# Designing a minibinder against a Cellvibrionales BON domain-containing protein

The chemical problem at this site is to satisfy three kinds of surface at once: strand backbone that needs hydrogen-bond partners, nonpolar side chains that favor burial, and charged groups that are costly to remove from water. The target is a BON domain-containing protein from Cellvibrionales, and the binder is a 65-residue minibinder. All structures and binding effects described here are inferred by computation, and none is measured.

Target sequence: MKRLFTFFIVNIFLTSCTSVMHNLTEDPIGEDKADTGPGSFLNDVHMATGIGVNIKKAEPELEKSHINVNVYNSVVLLTGEVPNAKLKKLAGETARKFNRVRIVHNELQERNNTSLISRANDTLITKKIQLKLRVDEGVKGRDFKIITEDSVVYMMAIISKSEGDKAVNIARETSGVRRVVKVFEYID

Starting binder sequence: ERRLRDDDYYYFDGRYYPRYEFRDDNGNYYFVSARFYDRDGRYVEVIRYRLSNGRYLEVARDLDR

Folding the sequences together gives this model.
Amino acid sequence: MKRLFTFFIVNIFLTSCTSVMHNLTEDPIGEDKADTGPGSFLNDVHMATGIGVNIKKAEPELEKSHINVNVYNSVVLLTGEVPNAKLKKLAGETARKFNRVRIVHNELQERNNTSLISRANDTLITKKIQLKLRVDEGVKGRDFKIITEDSVVYMMAIISKSEGDKAVNIARETSGVRRVVKVFEYID
Amino acid sequence: ERRLRDDDYYYFDGRYYPRYEFRDDNGNYYFVSARFYDRDGRYVEVIRYRLSNGRYLEVARDLDR
């Protein structure tokens, strides 16, 4: 029984409080409406905007930082750069407090000098990958959120494992890509 | 003595990983964190979060080799 106090607490809370928390957890935030239709998109835009505002308000140095708040089906992915680990943690904690957030995954890089990052090149990489995914017979019609930061490609989707593997390979093989980070909710 | 259920382990690429939940620095609970060489020889890091709808969110990245 090693250091799993968090595991024990989480299981007790979810199991013990299910009926008591029925009105609050019967329809888990962001999961009872787990469709990719227009309603989910507008919720994600609202969440990204609100989290972005909250992060900027949390600390002046965060306001000066390049931080993208990327939301897909209430899963939050933070990308960009911050000066240090304390600010990275603050950004993630701030995002986690927003209503209806399912998961915060924090890919902020701790970096003081960003003058070598080509934002235009990152935009080009994103557009290339989006086009390739849109026309590929194995994954066309699947909804992806694609973000490129410093030639690192982040992919968010609700997807099967086989389609996900294909999509990642397409991104890996795209010119200019240093690395791929997938953030997938698997349906299988 | 303990008896682990089938869902107490995660099998990936010839290895078993224990499923237990930790709280990360962002307040999320996850149940798998592992680094290994995949079938293509890439060194990868995989993190899995259990979602309340019975699915999981997988984050995976290639690490520098």
């Amino acid at each position: 029984m090693k250091r799993l106090f968090t595991f024990f607490i989480v299981n007790i809370f979810l199991t013990s409080c299910t009926s008591v928390m029925h009105n609050l957890t019967e329809d888990p935030i962001g999961e009872d409406k787990a469709d990719t239709g227009p309603g989910s998109f507008l919720n994600d835009v609202h969440m990204a905007t609100g989290i972005g505002v909250n992060i900027k308000k949390a600390e002046p140095e965060l306001e000066k930082s390049h931080i993208n708040v990327n939301v897909y089906n209430s899963v939050v992915l933070l990308t960009g750069e911050v000066p240090n680990a304390k600010l990275k943690k603050l950004a993630g904690e701030t995002a986690r407090k927003f209503n209806r957030v399912r998961i915060v995954h924090n890919e902020l890089q701790e970096r003081n000098n960003t003058s070598l990052i080509s934002r235009a090149n990152d935009t080009l990489i994103t557009k290339k990958i989006q086009l390739k995914l849109r026309v590929d017979e194995g994954v066309k019609g699947r909804d992806f959120k694609i973000i490129t930061e410093d030639s690192v490609v982040y992919m968010m989707a609700i997807i099967s494992k086989s389609e996900g593997d294909k999509a990642v390979n397409i991104a890996r093989e795209t010119s200019g890509v240093r690395r791929v980070v997938k953030v997938f909710e698997y349906i299988d | 003595e303990r008896r682990l259920r089938d869902d107490d382990y995660y099998y990936f690429d010839g290895r078993y990983y224990p499923r237990y939940e930790f709280r990360d620095d962002n307040g999320n609970y996850y149940f798998v964190s592992a680094r290994f060489y995949d079938r293509d020889g890439r060194y990868v890091e995989v993190i899995r979060y259990r979602l309340s709808n019975g699915r999981y969110l997988e984050v995976a990245r290639d690490l520098d080799r």

In the starting model, binder residues 56 to 60 pair with the target strand running from K182 to Y186. A neighboring binder strand lies against target I103 and H105, while binder N26 and N28 reach target V104. Each design adds mutations to the template, meaning the best sequence so far, and is compared with it.

## The paired strand and its neighbors

Design 1 combines E21Q, N28D and L57M, and predicted binding suffers badly. No reliable pose emerges, so only the old contacts can be read. Binder L57, on the pairing strand, nestles among target V75, I103, V183, F184 and E185, and a more flexible, unbranched methionine may fill that space less well. Binder N28 hydrogen-bonds to target R96 and the V104 backbone, and aspartate lacks its side-chain donor. Binder E21 has no stable contact. The loss cannot be assigned to one mutation.

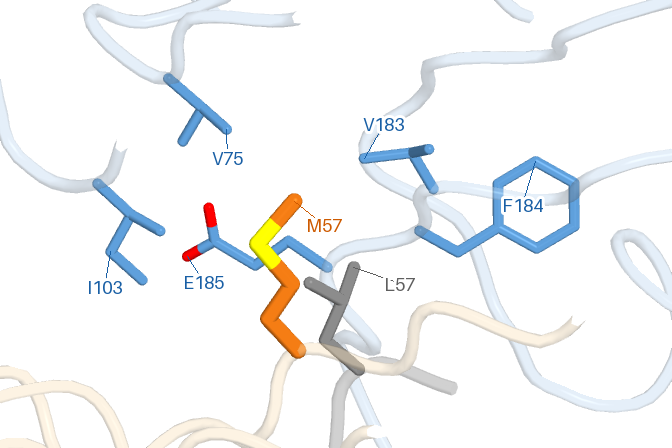
Close-up of L57M with target V75, I103, V183, F184 and E185, with the old side chain in gray, the new one in orange and target residues in blue. Only one of the repeated predictions is pictured each time, with dashes for its possible hydrogen bonds; the discussion ignores those that don't recur across predictions.

The short version for design 2, with Y20W, N28V and D62E: likely no change in predicted binding. Binder position 20 stays clear of the target. V28 gives up the asparagine's contacts, and E62 only grazes target R179 and V180, whereas D62 forms a salt bridge with target R172. The pose shifts, bringing binder Y29 against target I103 and letting binder N26 bond to the target R96 backbone. These gains may offset the losses.

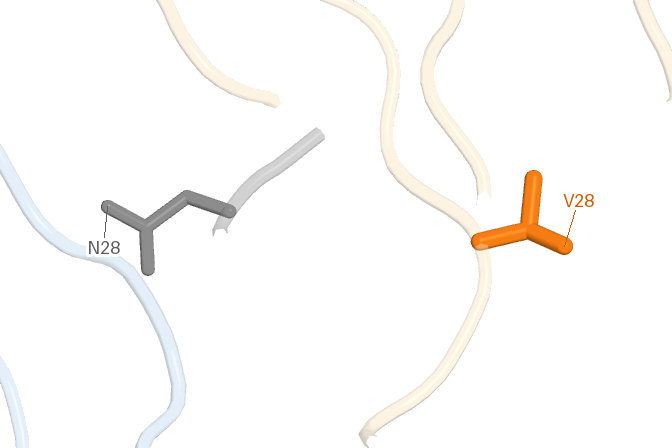
Close-up of N28V, with the old binder overlaid on the new pose and no target residue near enough to draw.

Once V59I and D62E are in the sequence, in design 3, affinity is expected to be lower. Binder I59 touches target H105 and V183 just as valine does, so its extra carbon finds no new partner. Binder E62 rests on target R179 without the R172 salt bridge. Binder Y49 also loses its hydrogen bond to target H105, and binder L51 leaves target I103, suggesting that the neighboring strand sits less snugly.

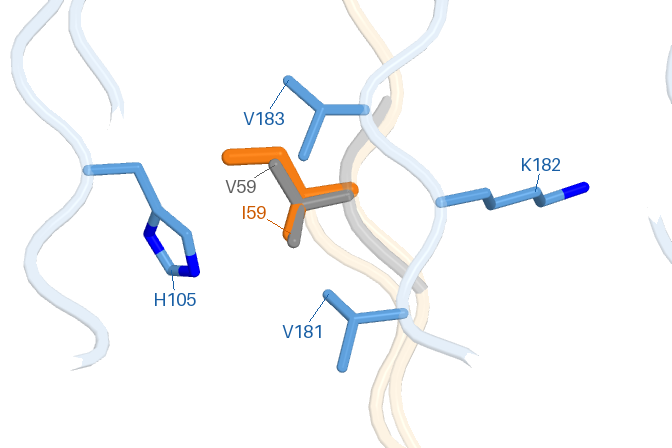
Close-up of V59I with target H105, V181, K182 and V183.

With N26S and L57F, design 4, predicted binding falls steeply. The complex has no dependable model. Serine shortens binder loop residue N26, which touches target G92 and V104 and hydrogen-bonds to target N106. Phenylalanine puts a rigid ring into the space occupied by binder L57. Together with design 1, this suggests a close fit around leucine, although neither design changes it alone.

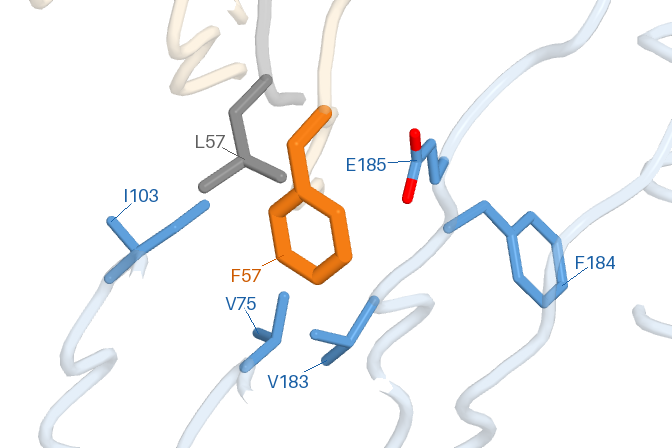
Close-up of L57F with target V75, I103, V183, F184 and E185.

## The contacts with target H105 and E185

For design 5, N28T with R55Y, the predicted result is weaker binding. Binder R55, at the start of the pairing strand, forms a salt bridge with target E185 and lies against target I187. Tyrosine still touches E185 but offers it no countercharge. Binder T28 makes no lasting contact, and the pose moves. A new salt bridge between binder D24 and target R96 apparently does not make up the difference.

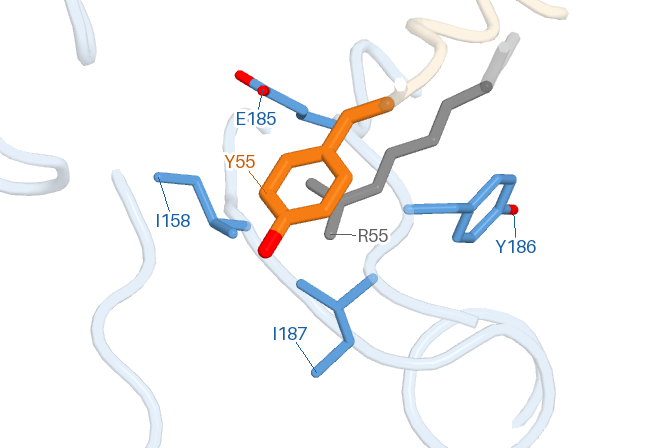
Close-up of R55Y with target I158, E185, Y186 and I187.

Once design 6 introduces Y49L, N53D and L63F, expected affinity is far lower. The binder cannot be placed with confidence. In the template, binder Y49 lies on target I103 and hydrogen-bonds to target H105, and leucine can supply only the nonpolar part of that role. Binder N53, in a loop, hydrogen-bonds to target E185, so aspartate there would probably set two negative charges together. Binder L63 has no stable contact to lose.

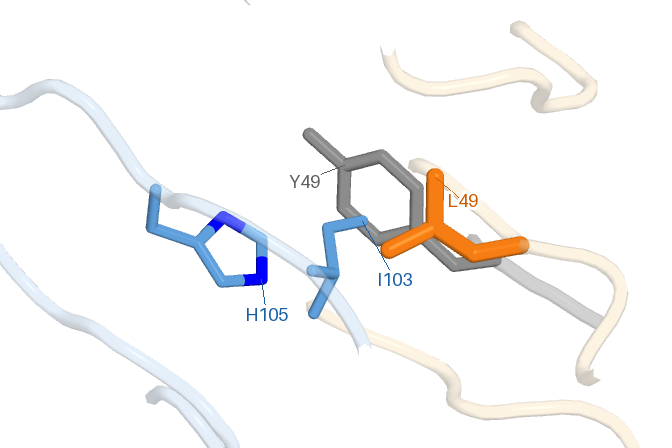
Close-up of Y49L with target I103 and H105.

As for I47E, Y49K and N53D in design 7, predicted binding suffers severely. Again no credible pose results. Binder I47 only brushes target H105, but it shares a strand with Y49, and the two mutations put charges beside the nonpolar target I103. Designs 6 and 7 both remove Y49 and both carry N53D, so either feature, or both, could explain their outcomes.

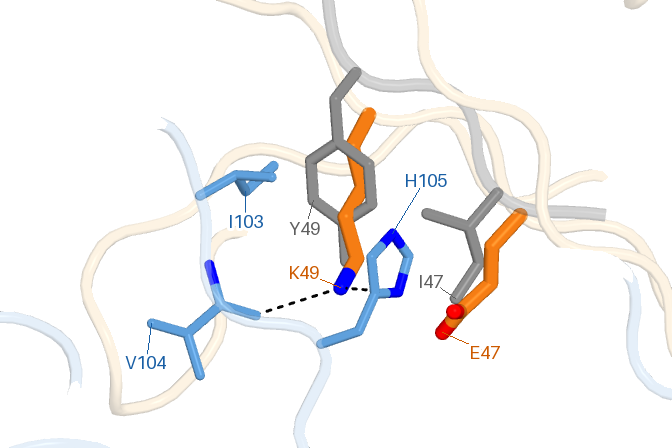
Close-up of Y49K and I47E with target I103, V104 and H105.

The short version for design 8, E21Y with R55N: worse predicted binding. Binder position 21 remains out of contact. Binder N55 hydrogen-bonds to target E185, but the salt bridge and the reach to target I187 are gone. The pose shifts, and binder E58 loses its hydrogen bond to target Y186. A short, neutral amide seems an incomplete substitute for arginine.

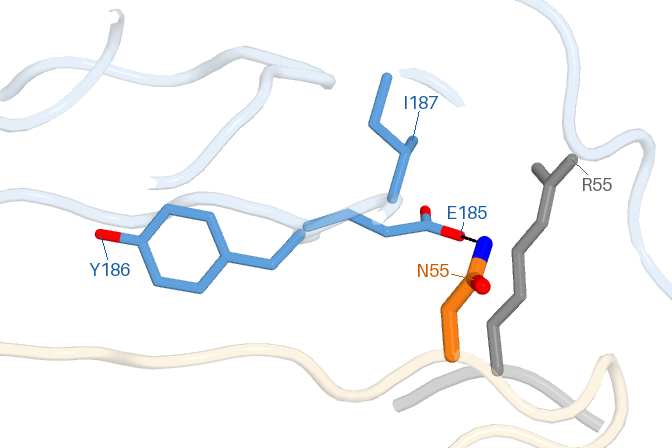
Close-up of R55N with target E185, Y186 and I187, with the old binder overlaid on the new pose.

## The two ends of the strand pair

With Y29I and R42A in place, design 9 is expected to have lower affinity. Binder R42 lies against target R172, an apparently awkward meeting of like charges. Alanine removes the repulsion but also the packing, and the binder's E58 again loses its bond to target Y186. Binder position 29 has no stable target contact before or after, though its tyrosine could support the binder's own sheet.

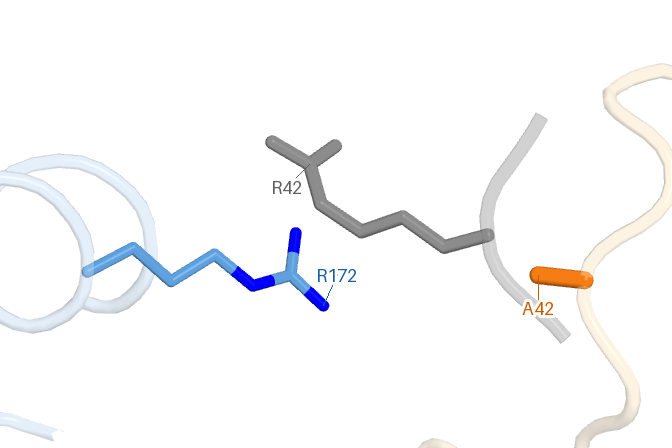
Close-up of R42A with target R172.

In design 10, with Y29E, R42Y and D62N, predicted binding declines. Binder Y42 keeps the packing against target R172 without the like charge. Neutral N62, however, cannot form the salt bridge and only skims target R172, R179 and V180. Binder E29 makes no stable contact, and the pose shifts. Any benefit at position 42 could be hidden by the other mutations.

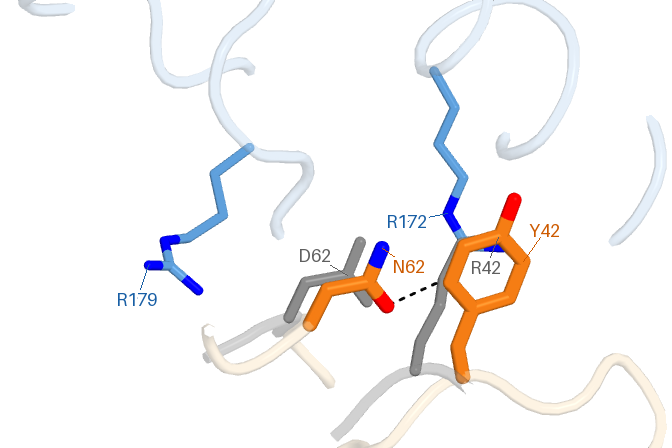
Close-up of D62N and R42Y with target R172 and R179.

For Y29V and R55F, design 11, the computed outcome is weaker binding. Binder F55 keeps the nonpolar contact with target I187 but loses target E185, consistent with a need for positive charge here. Binder D25 gains a contact with target K89, and V29 stays off the interface. Designs 9 to 11 all replace binder Y29, so an indirect cost at that position remains possible.

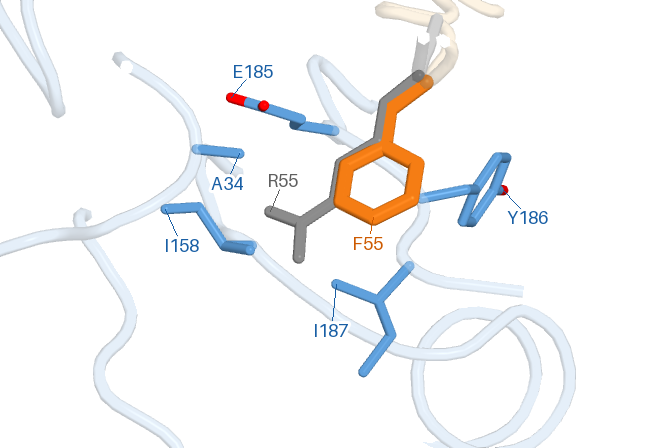
Close-up of R55F with target A34, I158, E185, Y186 and I187.

Once E45Q, A60V and D62E are in the sequence, in design 12, affinity is expected to be higher. Binder V60 retains alanine's backbone bond and packing with target K182, and Q45 makes no stable contact. Binder E62 now holds the salt bridge to target R172 while adding hydrogen bonds to target R179 and V180, which extends the backbone pairing. Binder D64 gains a salt bridge with target R178, although binder N26 and N28 let go of target V104.

D62E does not make these bonds in designs 2 and 3, so its effect appears to depend on context. Valine favors strand conformations and may help align this segment, but no design isolates it. All three mutations enter the template.

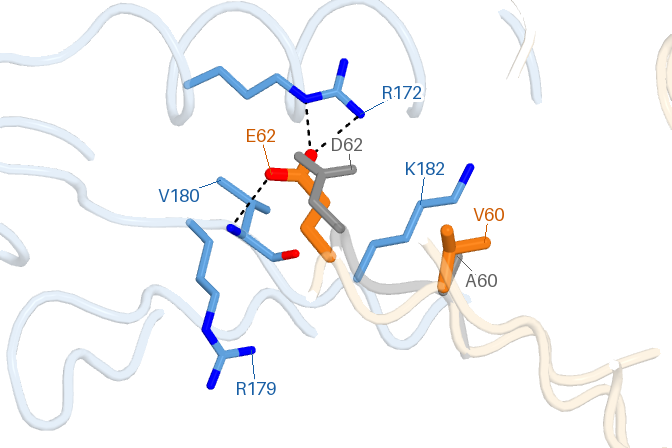
Close-up of D62E and A60V with target R172, R179, V180 and K182.

## The periphery of the interface

As for N26K and Y56V in design 13, predicted binding improves. Binder N26 only brushes target V101 in the current template, whereas the longer lysine lies against target R96, despite their like charges. Binder position 56 now engages target Y186 through the backbone alone, and valine preserves that bond. The added loop contact or valine's strand preference could be responsible. Both mutations are carried forward.

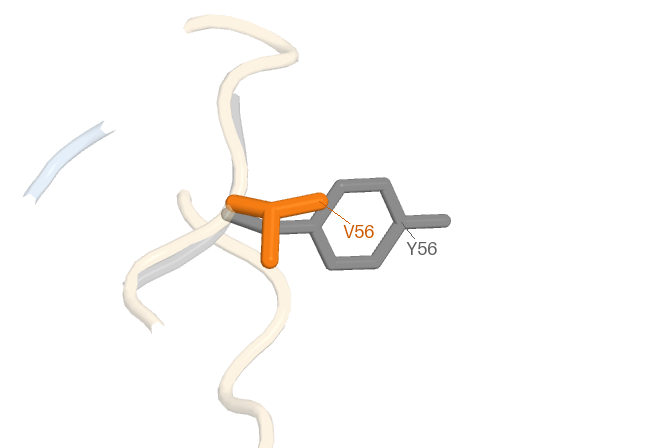
Close-up of Y56V, with no target residue near enough to draw.

The short version for design 14, R3L with Y10L: better predicted binding. These positions, on the binder's first and second strands, have no stable target contact before or after. Elsewhere, binder D25 settles against target R96, binder K26 bonds to the target V101 backbone, and binder R55 regains its contact with target I187. The contacts do not reveal how the mutations bring this about. This design becomes the template.

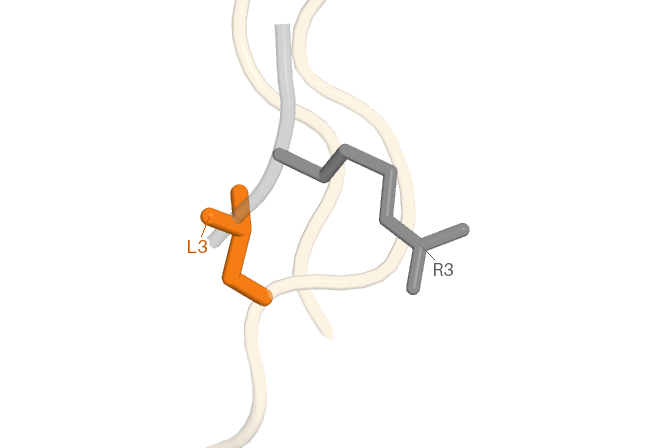
Close-up of R3L, with the old binder overlaid on the new pose and no target residue near enough to draw.

Once design 15 introduces R55A and E62A, expected affinity is much lower. Binder A55 still touches target E185 but loses the salt bridge, the packing on target I187 and a hydrogen bond to the target K33 backbone. Binder A62 keeps a backbone bond to target R179 but loses the R172 salt bridge and the bonds to target V180. Both ends of the pairing strand thus give up a charged anchor, which plausibly explains the large drop, though their shares cannot be separated.

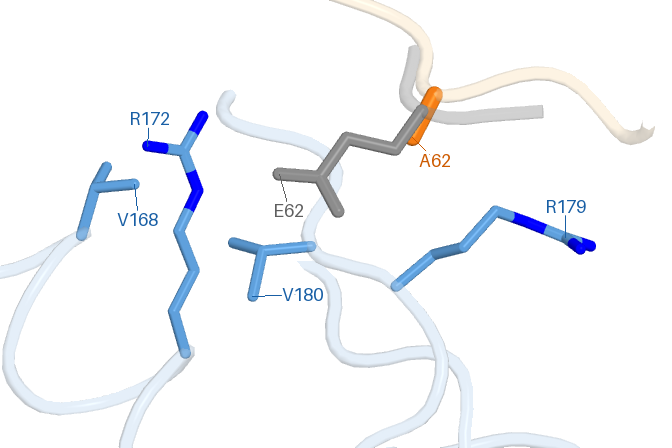
Close-up of E62A with target V168, R172, R179 and V180.

## What the target asks of a binder

The best design overall is design 14, which carries R3L, Y10L, N26K, E45Q, Y56V, A60V and D62E. Its interface is modelled with confidence, and it is predicted to bind far better than the starting design.

Final binder sequence: ERLLRDDDYLYFDGRYYPRYEFRDDKGNYYFVSARFYDRDGRYVQVIRYRLSNGRVLEVVRELDR

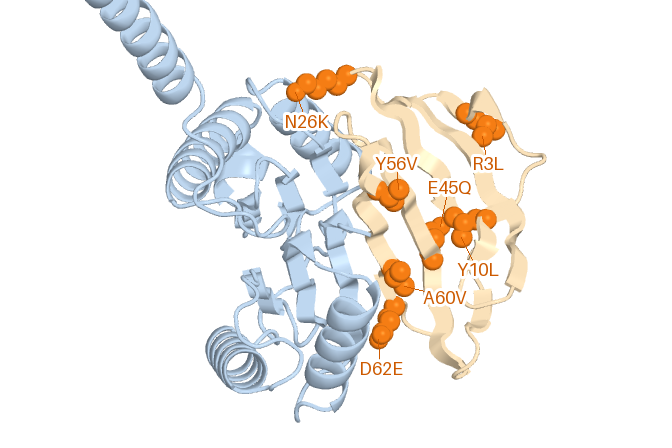
The whole final complex, with the target in pale blue, the binder in pale orange and the side chains that differ from the start as orange spheres.

The predictions favor a continuous binder strand whose positions 56, 58, 60 and 62 pair with the backbone of target Y186, F184, K182 and V180. Valine suits positions 56 and 60. At the center, the models favor binder L57 among target V75, I103 and V183, with binder V59 beside it and binder Y49 and L51 covering target I103. Y49 also supplies a hydrogen bond to target H105.

Complementary charges surround this core in the favored model. Binder R55 meets target E185, E58 meets target K182, R61 meets target E107, E62 meets target R172, and D64 meets target R178 and R179. A neutral hydrogen-bond donor at binder position 53 also suits target E185. The region around binder positions 26 and 28 appears more adaptable.

Because every design changes several residues, the cautions are inferences too. The predictions disfavor methionine or phenylalanine at binder position 57, replacing Y49, placing an acid at position 53, and neutralizing position 55 or 62. They also give no support to replacing binder R42 merely because it faces another arginine, or binder Y29 merely because it lacks a target contact.